The starting design was an antibody Fv modelled against a cytoplasmic membrane protein from Microscilla. The structures and binding effects described here, however reasonable they look, were computed rather than measured.

Target, possibly one domain of the protein: MVGCAPKTYTSLEEAMKHPEKVESLTLAWERLRVFPEEILQMKNLQRLNLKNNQLRSLPAEIATLQKLERIDLSNNKFKTLPTGVDKLPKLERLQLMRNPIPKELRAAILKKLPNTAVNF

Starting design: VH: EVQLVESGGGLVKPGGSLRLSCAASGFTFSDYIMNWVRQAPGKGLEWVGRIYPGSPGAPTDYAAPVKGRFTISRDDSKNTLYLQMNSLKSEDTAVYYCTTRDNSWDSNDYREYWGQGTLVTVSS VL: QSVLTQPPSVSGAPGQRVTISCTGSSSNIGAGYNVYWYQQLPGTAPKLIIYGDNRRPSGVPDRFSASKSGPSASLAITGLQAEDEADYYCQSYDSSLNNGWVFGTGTKVTVL

Folding the sequences together gives this model.
């Protein structure tokens, strides 16, 4: 009970059967170059792991996923703060490790996310 | 294993100054946003402000009642957070706590660390 | 300035359920920001008992639970025990304060 994470879906096909029930999705190591827009239908999504892909951006509509608490974007191609993540009211943790984000942008990113633990 | 220990509290007259310290151990202090929270005797909790990573020159934010009078700073080489309080008023009388929230990604657990507090009394 | 409103006190007998309301506004809880709950025993620092609206840190008994609806949040304590007698505070963020922290006014729980 205490400490139970939501069930994690690892397939868009399975997740899309009932997107309103999806609270955790992992699509790591999928060679994604573009964010799968189907994810935007998962209005109850709390945890999103897109680690180890080739993403350069997120759609601004990521901000509509108001229940997101954790996002892993490690080892992707982001050069700055992904669009819209600073509008997520419940975001507690954001992984940006191994992205080509210049060190001089880190302070500005942190100030836009004062309530989020951000890892570079 | 994580510890936060405040010090420097005491009695000061209105208009005076005081500097509080918060010694941190058991975690990578330089990676954390640090907060000050105070509690007047018999009253509730009140946020004072925060300081981001990025010393020296790390950004800060302050609650309105203390803005312009209080300065938060950090020395990452000493794992120490500071609160410089100037132009003290009687309403600044409180126990002052330093606190931070757990930065761990890989845990389903969530932890928050608080010091024991240090009392500042502003009285004539 | 900005504050979350809680009842000053609630009481219950051992084994009963008590609830504590936390009423905010559209700039804080109503904006969807996380709600945290703290227990403070006399003479001690606050202890986090709820984070992320309704999640318990490890070591917090499952008789503590919480929910959020619109601009309001609620903490419930079931199976009330003597050691639950303490002050309880809700906390969130407020957009009008550059996402600074805002605390509730505090609720004393008395075990009869």
């Amino acid at each position: 009970m205490v400490g139970c994470a939501p069930k994690t879906y690892t397939s868009l096909e399975e997740a899309m059967k009932h997107p309103e029930k999806v609270e955790s999705l992992t699509l790591a190591w999928e060679r994604l170059r573009v964010f799968p827009e189907e994810i935007l239908q998962m209005k109850n999504l709390q945890r999103l792991n897109l680690k180890n892909n080739q993403l350069r951006s997120l759609p601004a509509e990521i901000a509509t996923l108001q229940k997101l608490e954790r996002i892993d974007l490690s080892n992707n191609k982001f050069k700055t703060l992904p669009t819209g993540v600073d509008k997520l009211p419940k975001l507690e943790r954001l992984q940006l490790m191994r992205n080509p984000i210049p060190k001089e942008l880190r302070a500005a990113i942190l100030k836009k996310l004062p309530n989020t633990a951000v890892n570079f | 294993e994580v510890q936060l220990v405040e010090s420097g509290g005491g009695l000061v007259k209105p208009g005076g100054s005081l500097r509080l310290s918060c010694a941190a151990s058991g975690f990578t202090f330089s990676d954390y946003i640090m907060n000050w929270v105070r509690q007047a005797p018999g009253k509730g909790l009140e946020w004072v402000g925060r300081i981001y990573p990025g010393s020296p020159g790390a950004p800060t934010d302050y609650a309105a009642p203390v803005k312009g009078r209080f300065t938060i700073s950090r020395d990452d080489s000493k794992n120490t957070l500071y609160l410089q309080m100037n132009s003290l008023k009687s309403e600044d009388t409180a126990v002052y706590y330093c606190t931070t929230r757990d930065n761990s990604w890989d845990s389903n657990d969530y932890r928050e660390y608080w010091g024991q507090g240090t009392l500042v009394t502003v009285s004539s | 300035q900005s504050v979350l409103t809680q009842p000053p006190s609630v009481s219950g007998a051992p084994g009963q359920r008590v609830t504590i309301s936390c009423t905010g506004s559209s700039s804080n809880i109503g904006a969807g920001y996380n709600v945290y709950w703290y227990q403070q025993l006399p003479g001690t620092a606050p202890k986090l008992i709820i984070y992320g609206d309704n999640r318990r840190p490890s070591g917090v008994p499952d008789r503590f639970s919480a929910s959020k609806s619109g601009p309001s949040a609620s903490l419930a304590i079931t199976g009330l025990q003597a050691e639950d007698e303490a002050d309880y505070y809700c906390q969130s963020y407020d957009s009008s304060l550059n996402n600074g922290w805002v605390f509730g006014t505090g609720t004393k729980v008395t075990v009869l």

Antibody residues are marked heavy or light and numbered sequentially along each chain. Heavy I33, R50, Y52 and P53 covered a patch formed by target L110, K111 and P114, while light Y93 and N99 met target N115. Light N34 and D53 engaged target K90, and heavy W105 in CDR-H3 lay across the target strands bearing R70 and R93. Each step mutated the parent, the best design so far.

Step 1, light N99→Q, was favored by the calculation and became the parent. Both side chains at this CDR-L3 position rested against target P114, and the backbone hydrogen bond to target N115 persisted, so the contacts did not explain the gain.

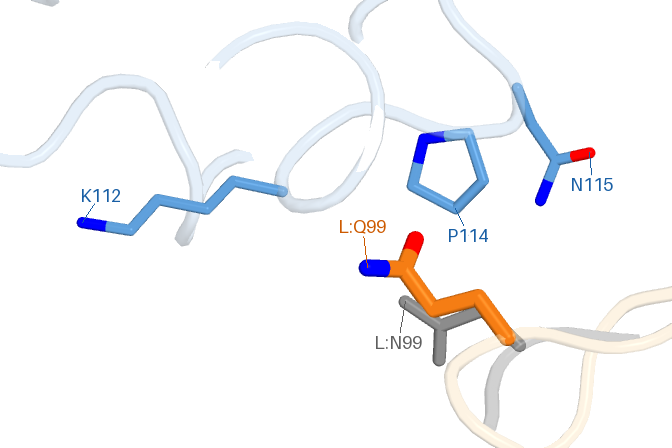
Light N99→Q near target K112, P114 and N115, with the old side chain gray, the new one orange and target residues blue. In every panel, a dashed line is a polar contact in that particular model; a bond that most other predictions lack is treated as absent in the text.

Step 2, heavy N103→Y + light Y33→R, gave a predicted loss. The new CDR-H3 tyrosine packed against target A117, but the CDR-L1 arginine only grazed target P89. Losing the ring against that proline may have outweighed the added packing.

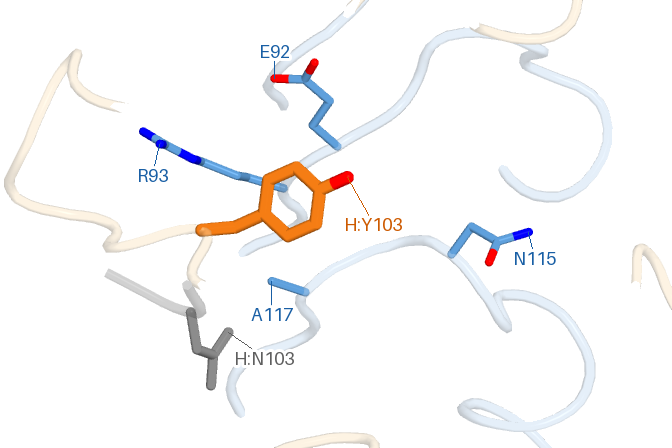
Heavy N103→Y near target E92, R93 and A117, with the parent overlaid on the new pose.

Step 3, light Y93→L, was strongly disfavored. Leucine still touched target N115, but light Q99 lost its backbone hydrogen bond to that residue. The aromatic ring may have helped hold CDR-L3 in position.

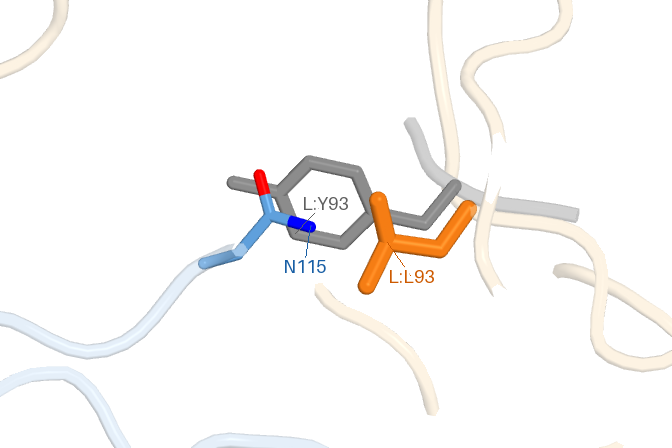
Light Y93→L beside target N115.

In step 4, heavy I33→R + light Q99→L, predicted affinity was higher, and both mutations were kept. Isoleucine in CDR-H1 had simply leaned on target P114; arginine also hydrogen-bonded to the backbone of target L110, L113, P114 and T116. Its guanidinium group can donate to several carbonyl oxygens at once. Light L99 preserved the glutamine's contacts, making arginine the likelier contributor, although the mutations were not separated.

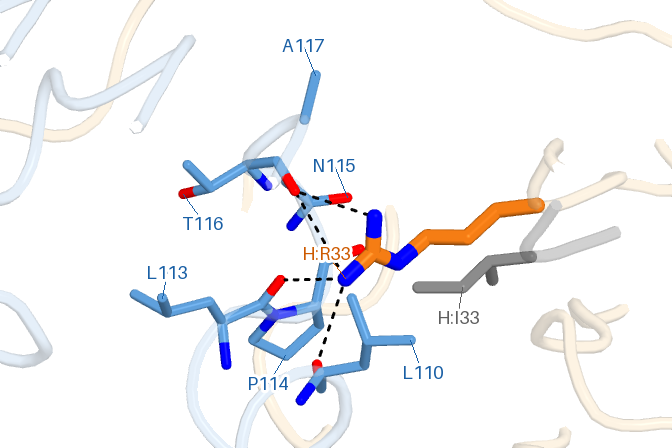
Heavy I33→R among target L110, L113, P114 and T116.

Step 5, heavy N103→M + light N98→I, left predicted affinity about level and was not kept. Methionine packed against target R93 and A117 and bonded through its backbone to R93, while light residue 98 stayed at the fringe of target P114. Heavy R50 lost a hydrogen bond to target N115, perhaps cancelling any benefit.

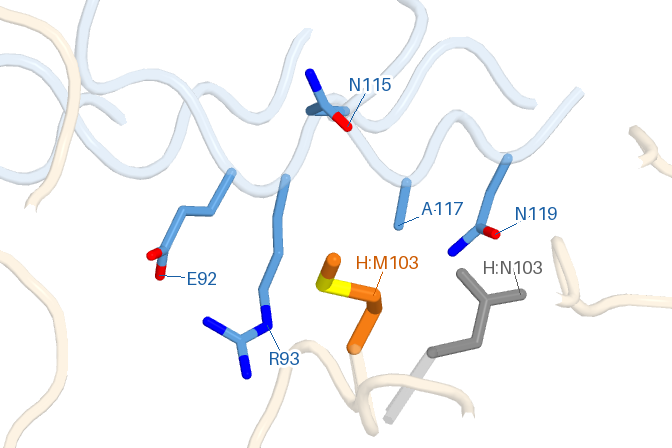
Heavy N103→M near target R93, A117 and N119.

Step 6, light Y93→Q + light W101→T, was inferior by the score. Glutamine added a hydrogen bond to target N115, whereas threonine gave up the tryptophan's slight contact there. A polar bond apparently could not make up for the aromatic bulk removed from CDR-L3.

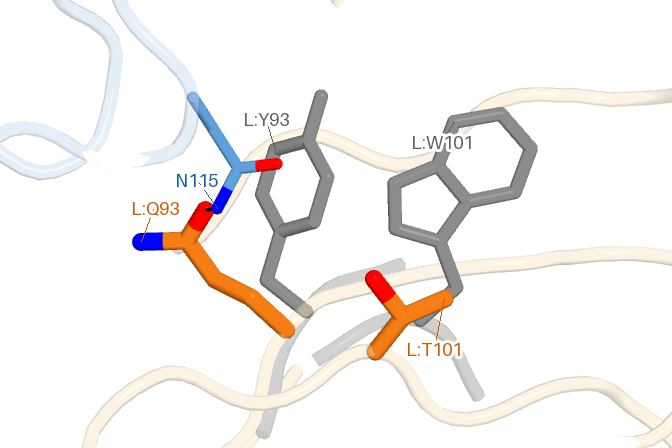
Light Y93→Q + light W101→T around target N115.

Step 7, heavy W105→P + heavy S107→D, was computed to be favorable and supplied the next parent. CDR-H3 gave up the tryptophan's broad packing and its hydrogen bonds to target R70 and R47. Instead, proline settled against target M97 and N119, the heavy N103 backbone bonded to N119, and aspartate brushed target R93. Heavy R33 also gained packing on target L110. Proline may have stiffened the loop, and aspartate may have suited the arginine-rich surface, but neither was tested alone.

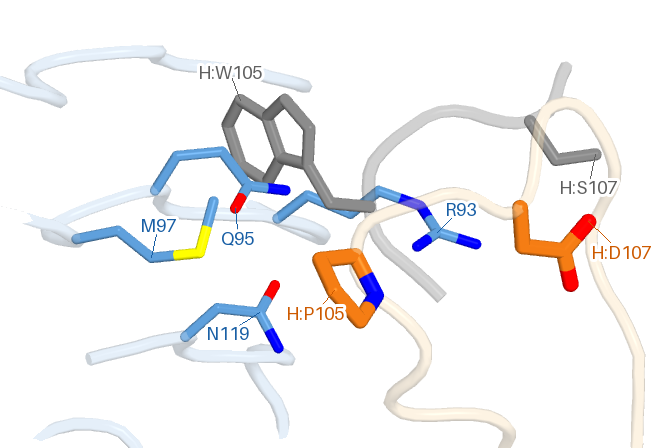
Heavy W105→P + heavy S107→D near target R93, M97 and N119, with the parent overlaid on the new pose.

Step 8, light Y51→P + light N54→R, brought a large predicted loss. The framework tyrosine had skimmed target R70 and E92, and the CDR-L2 asparagine had touched target V2; neither replacement held a contact. Light N34 also lost a hydrogen bond to target K90, and heavy-chain contacts with target P114 and R93 were lost, suggesting a wider disturbance, possibly from proline's constrained backbone.

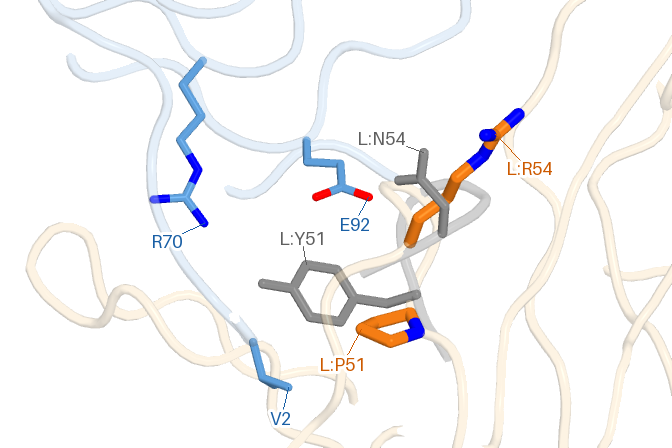
Light Y51→P + light N54→R with target V2, R70 and E92.

Step 9, heavy R33→Y + heavy Y52→F, was disfavored. Phenylalanine preserved the CDR-H2 packing, but the new tyrosine bonded to the target backbone only at L113 and T116. A hydroxyl probably served this site less fully than a guanidinium. Bonds from heavy R50 and light W101 to target N115 also disappeared.

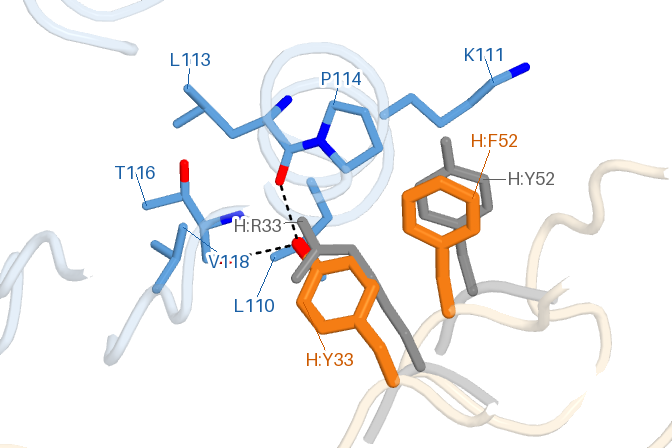
Heavy R33→Y + heavy Y52→F near target L110, L113, P114 and T116.

With step 10, heavy P53→G + light Y36→T, predicted affinity was lower. Glycine in CDR-H2 scarcely reached target L110, which heavy R33 also released, and threonine in CDR-L1 lacked the tyrosine's hydrogen bond to target E92. Either reduction in size could have been responsible.

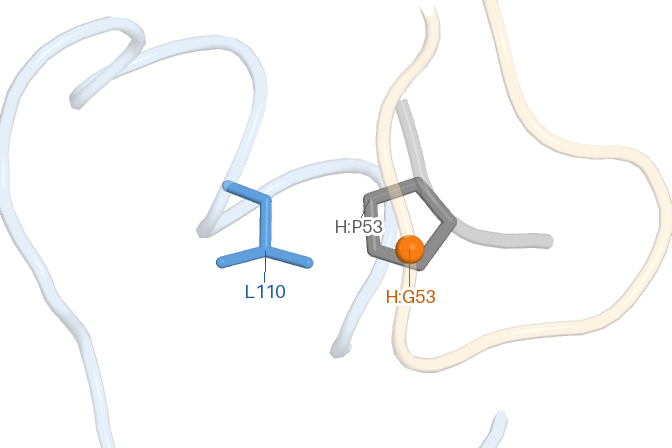
Heavy P53→G beside target L110.

Step 11, heavy R33→E, was far inferior by the score. Glutamate made no lasting target contact, and the antibody shifted, drawing heavy R50 and Y52 off target P114. A carboxylate cannot donate hydrogen bonds to carbonyls, so this single mutation supported the idea that arginine anchored the site.

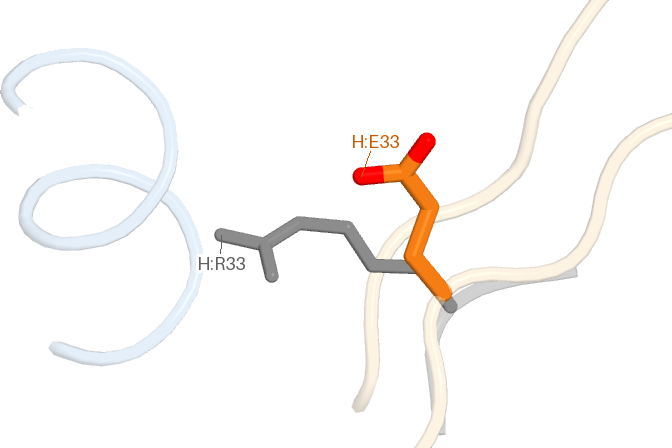
Heavy R33→E, with the parent overlaid on the new pose and no target residue near enough to draw.

Step 12, heavy P59→W + light Y36→L, was computed to be roughly neutral, and the parent stood. Proline in CDR-H2 had touched target K111; tryptophan reached target A107 and A108 too. Leucine forfeited the hydrogen bond to target E92, though light Y51 and G52 picked up that residue. These gains seemed to balance the losses, which included heavy-chain contacts with target L110, N115 and R93.

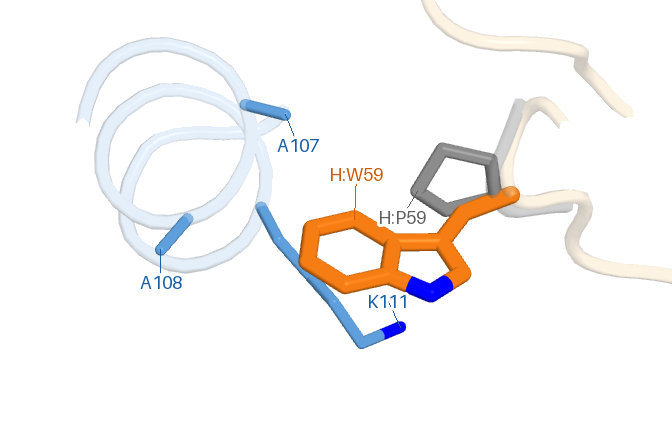
Heavy P59→W near target A107, A108 and K111.

Step 13, heavy R50→L, made predicted affinity much lower. The CDR-H2 arginine had packed against target P114 and bonded to target N115; leucine did neither. The pose moved and heavy R33 lost much of its backbone network, suggesting that the two arginines worked together.

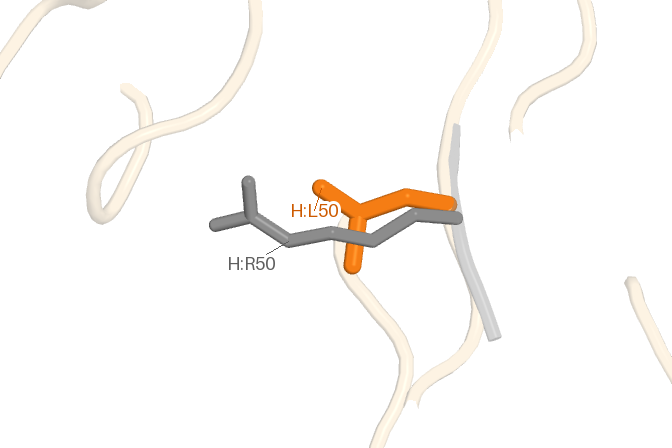
Heavy R50→L, with the parent overlaid on the new pose and no target residue within drawing range.

Step 14, light G32→R + light G52→V, was computed to be unfavorable. Arginine in CDR-L1 added contacts with target Q66 and P89, while valine in CDR-L2 traded a backbone bond to target K90 for packing on target E69 and E92. Heavy D109 lost its backbone bond to target R93. The glycines may have allowed loop shapes that mattered more than the extra contacts.

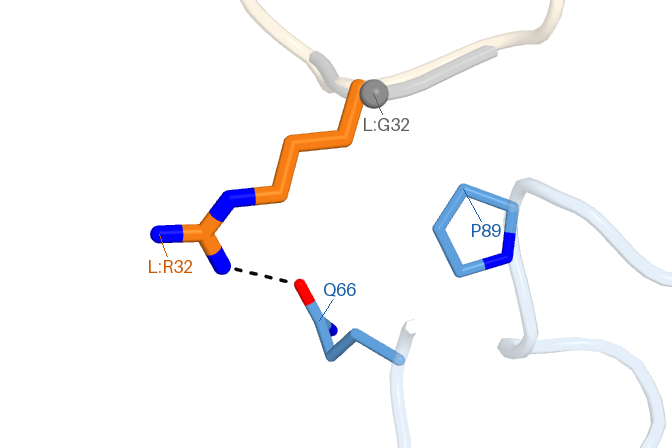
Light G32→R near target Q66 and P89.

Step 15, heavy S104→G + light Y36→S, produced a predicted loss. The backbone bond from heavy residue 104 switched from target R93 to R70, and heavy N103 and D109 lost theirs to target N119 and R93. Light S36 did not reach target E92. Since step 12 had tolerated losing light Y36, a looser CDR-H3 was a plausible contributor.

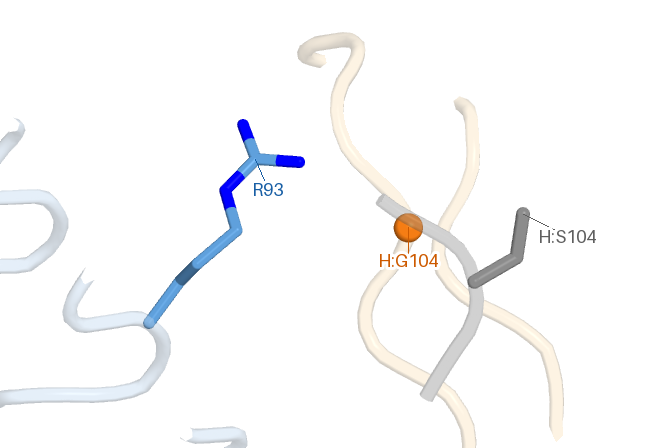
Heavy S104→G near target R93, with the parent overlaid on the new pose.

Step 16, heavy P59→W + light N34→D, was strongly disfavored by the calculation. No reliable pose emerged, so the new contacts could not be read. The tryptophan had been tolerated in step 12, casting suspicion on the CDR-L1 mutation. Light N34 had bonded to target K90 and E92, and aspartate would remove its donor group while placing negative charge near E92.

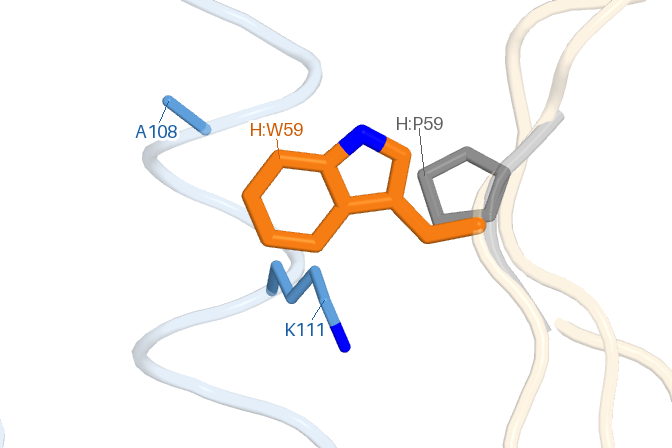
Heavy P59→W near target A108 and K111, with the variant overlaid on the parent's pose.

The best design overall came from step 7 and was far superior to the start by the score. It carried heavy I33→R + heavy W105→P + heavy S107→D + light N99→L.

Final design: VH: EVQLVESGGGLVKPGGSLRLSCAASGFTFSDYRMNWVRQAPGKGLEWVGRIYPGSPGAPTDYAAPVKGRFTISRDDSKNTLYLQMNSLKSEDTAVYYCTTRDNSPDDNDYREYWGQGTLVTVSS VL: QSVLTQPPSVSGAPGQRVTISCTGSSSNIGAGYNVYWYQQLPGTAPKLIIYGDNRRPSGVPDRFSASKSGPSASLAITGLQAEDEADYYCQSYDSSLNLGWVFGTGTKVTVL

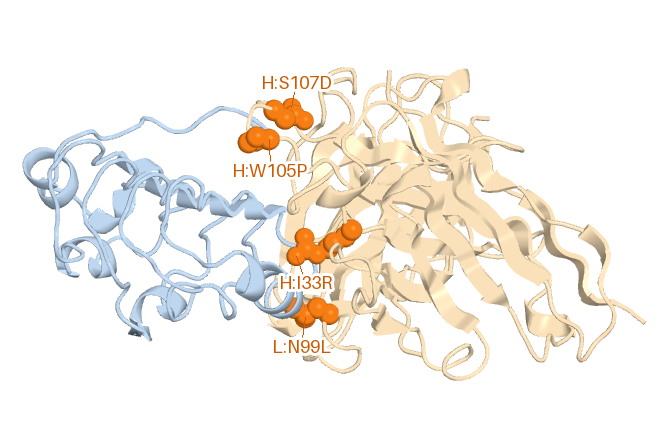
The final complex, with the target pale blue, the antibody pale orange and side chains that differ from the start as orange spheres.

The predictions favored a binder centered on target L110 through T116. This stretch called for long hydrogen-bond donors, with heavy R33 addressing the backbone and heavy R50 meeting target P114 and N115. Around them, the preferred design placed packing groups at heavy Y52, heavy P53 and light L99, and aromatic rings at light Y93 and W101. Target K90 and E92 were served by the neutral amide of light N34, with acidic light D53 opposite the lysine, while the target strands suited the pairing of heavy P105 and D107. The calculation argued against an acid at heavy 33, leucine at heavy 50 or light 93, and, less certainly because the mutations were paired, an acid at light 34, proline at light 51, and glycine at heavy 53 or 104. Added bulk at the rim brought no predicted gain when established hydrogen bonds were lost along with it.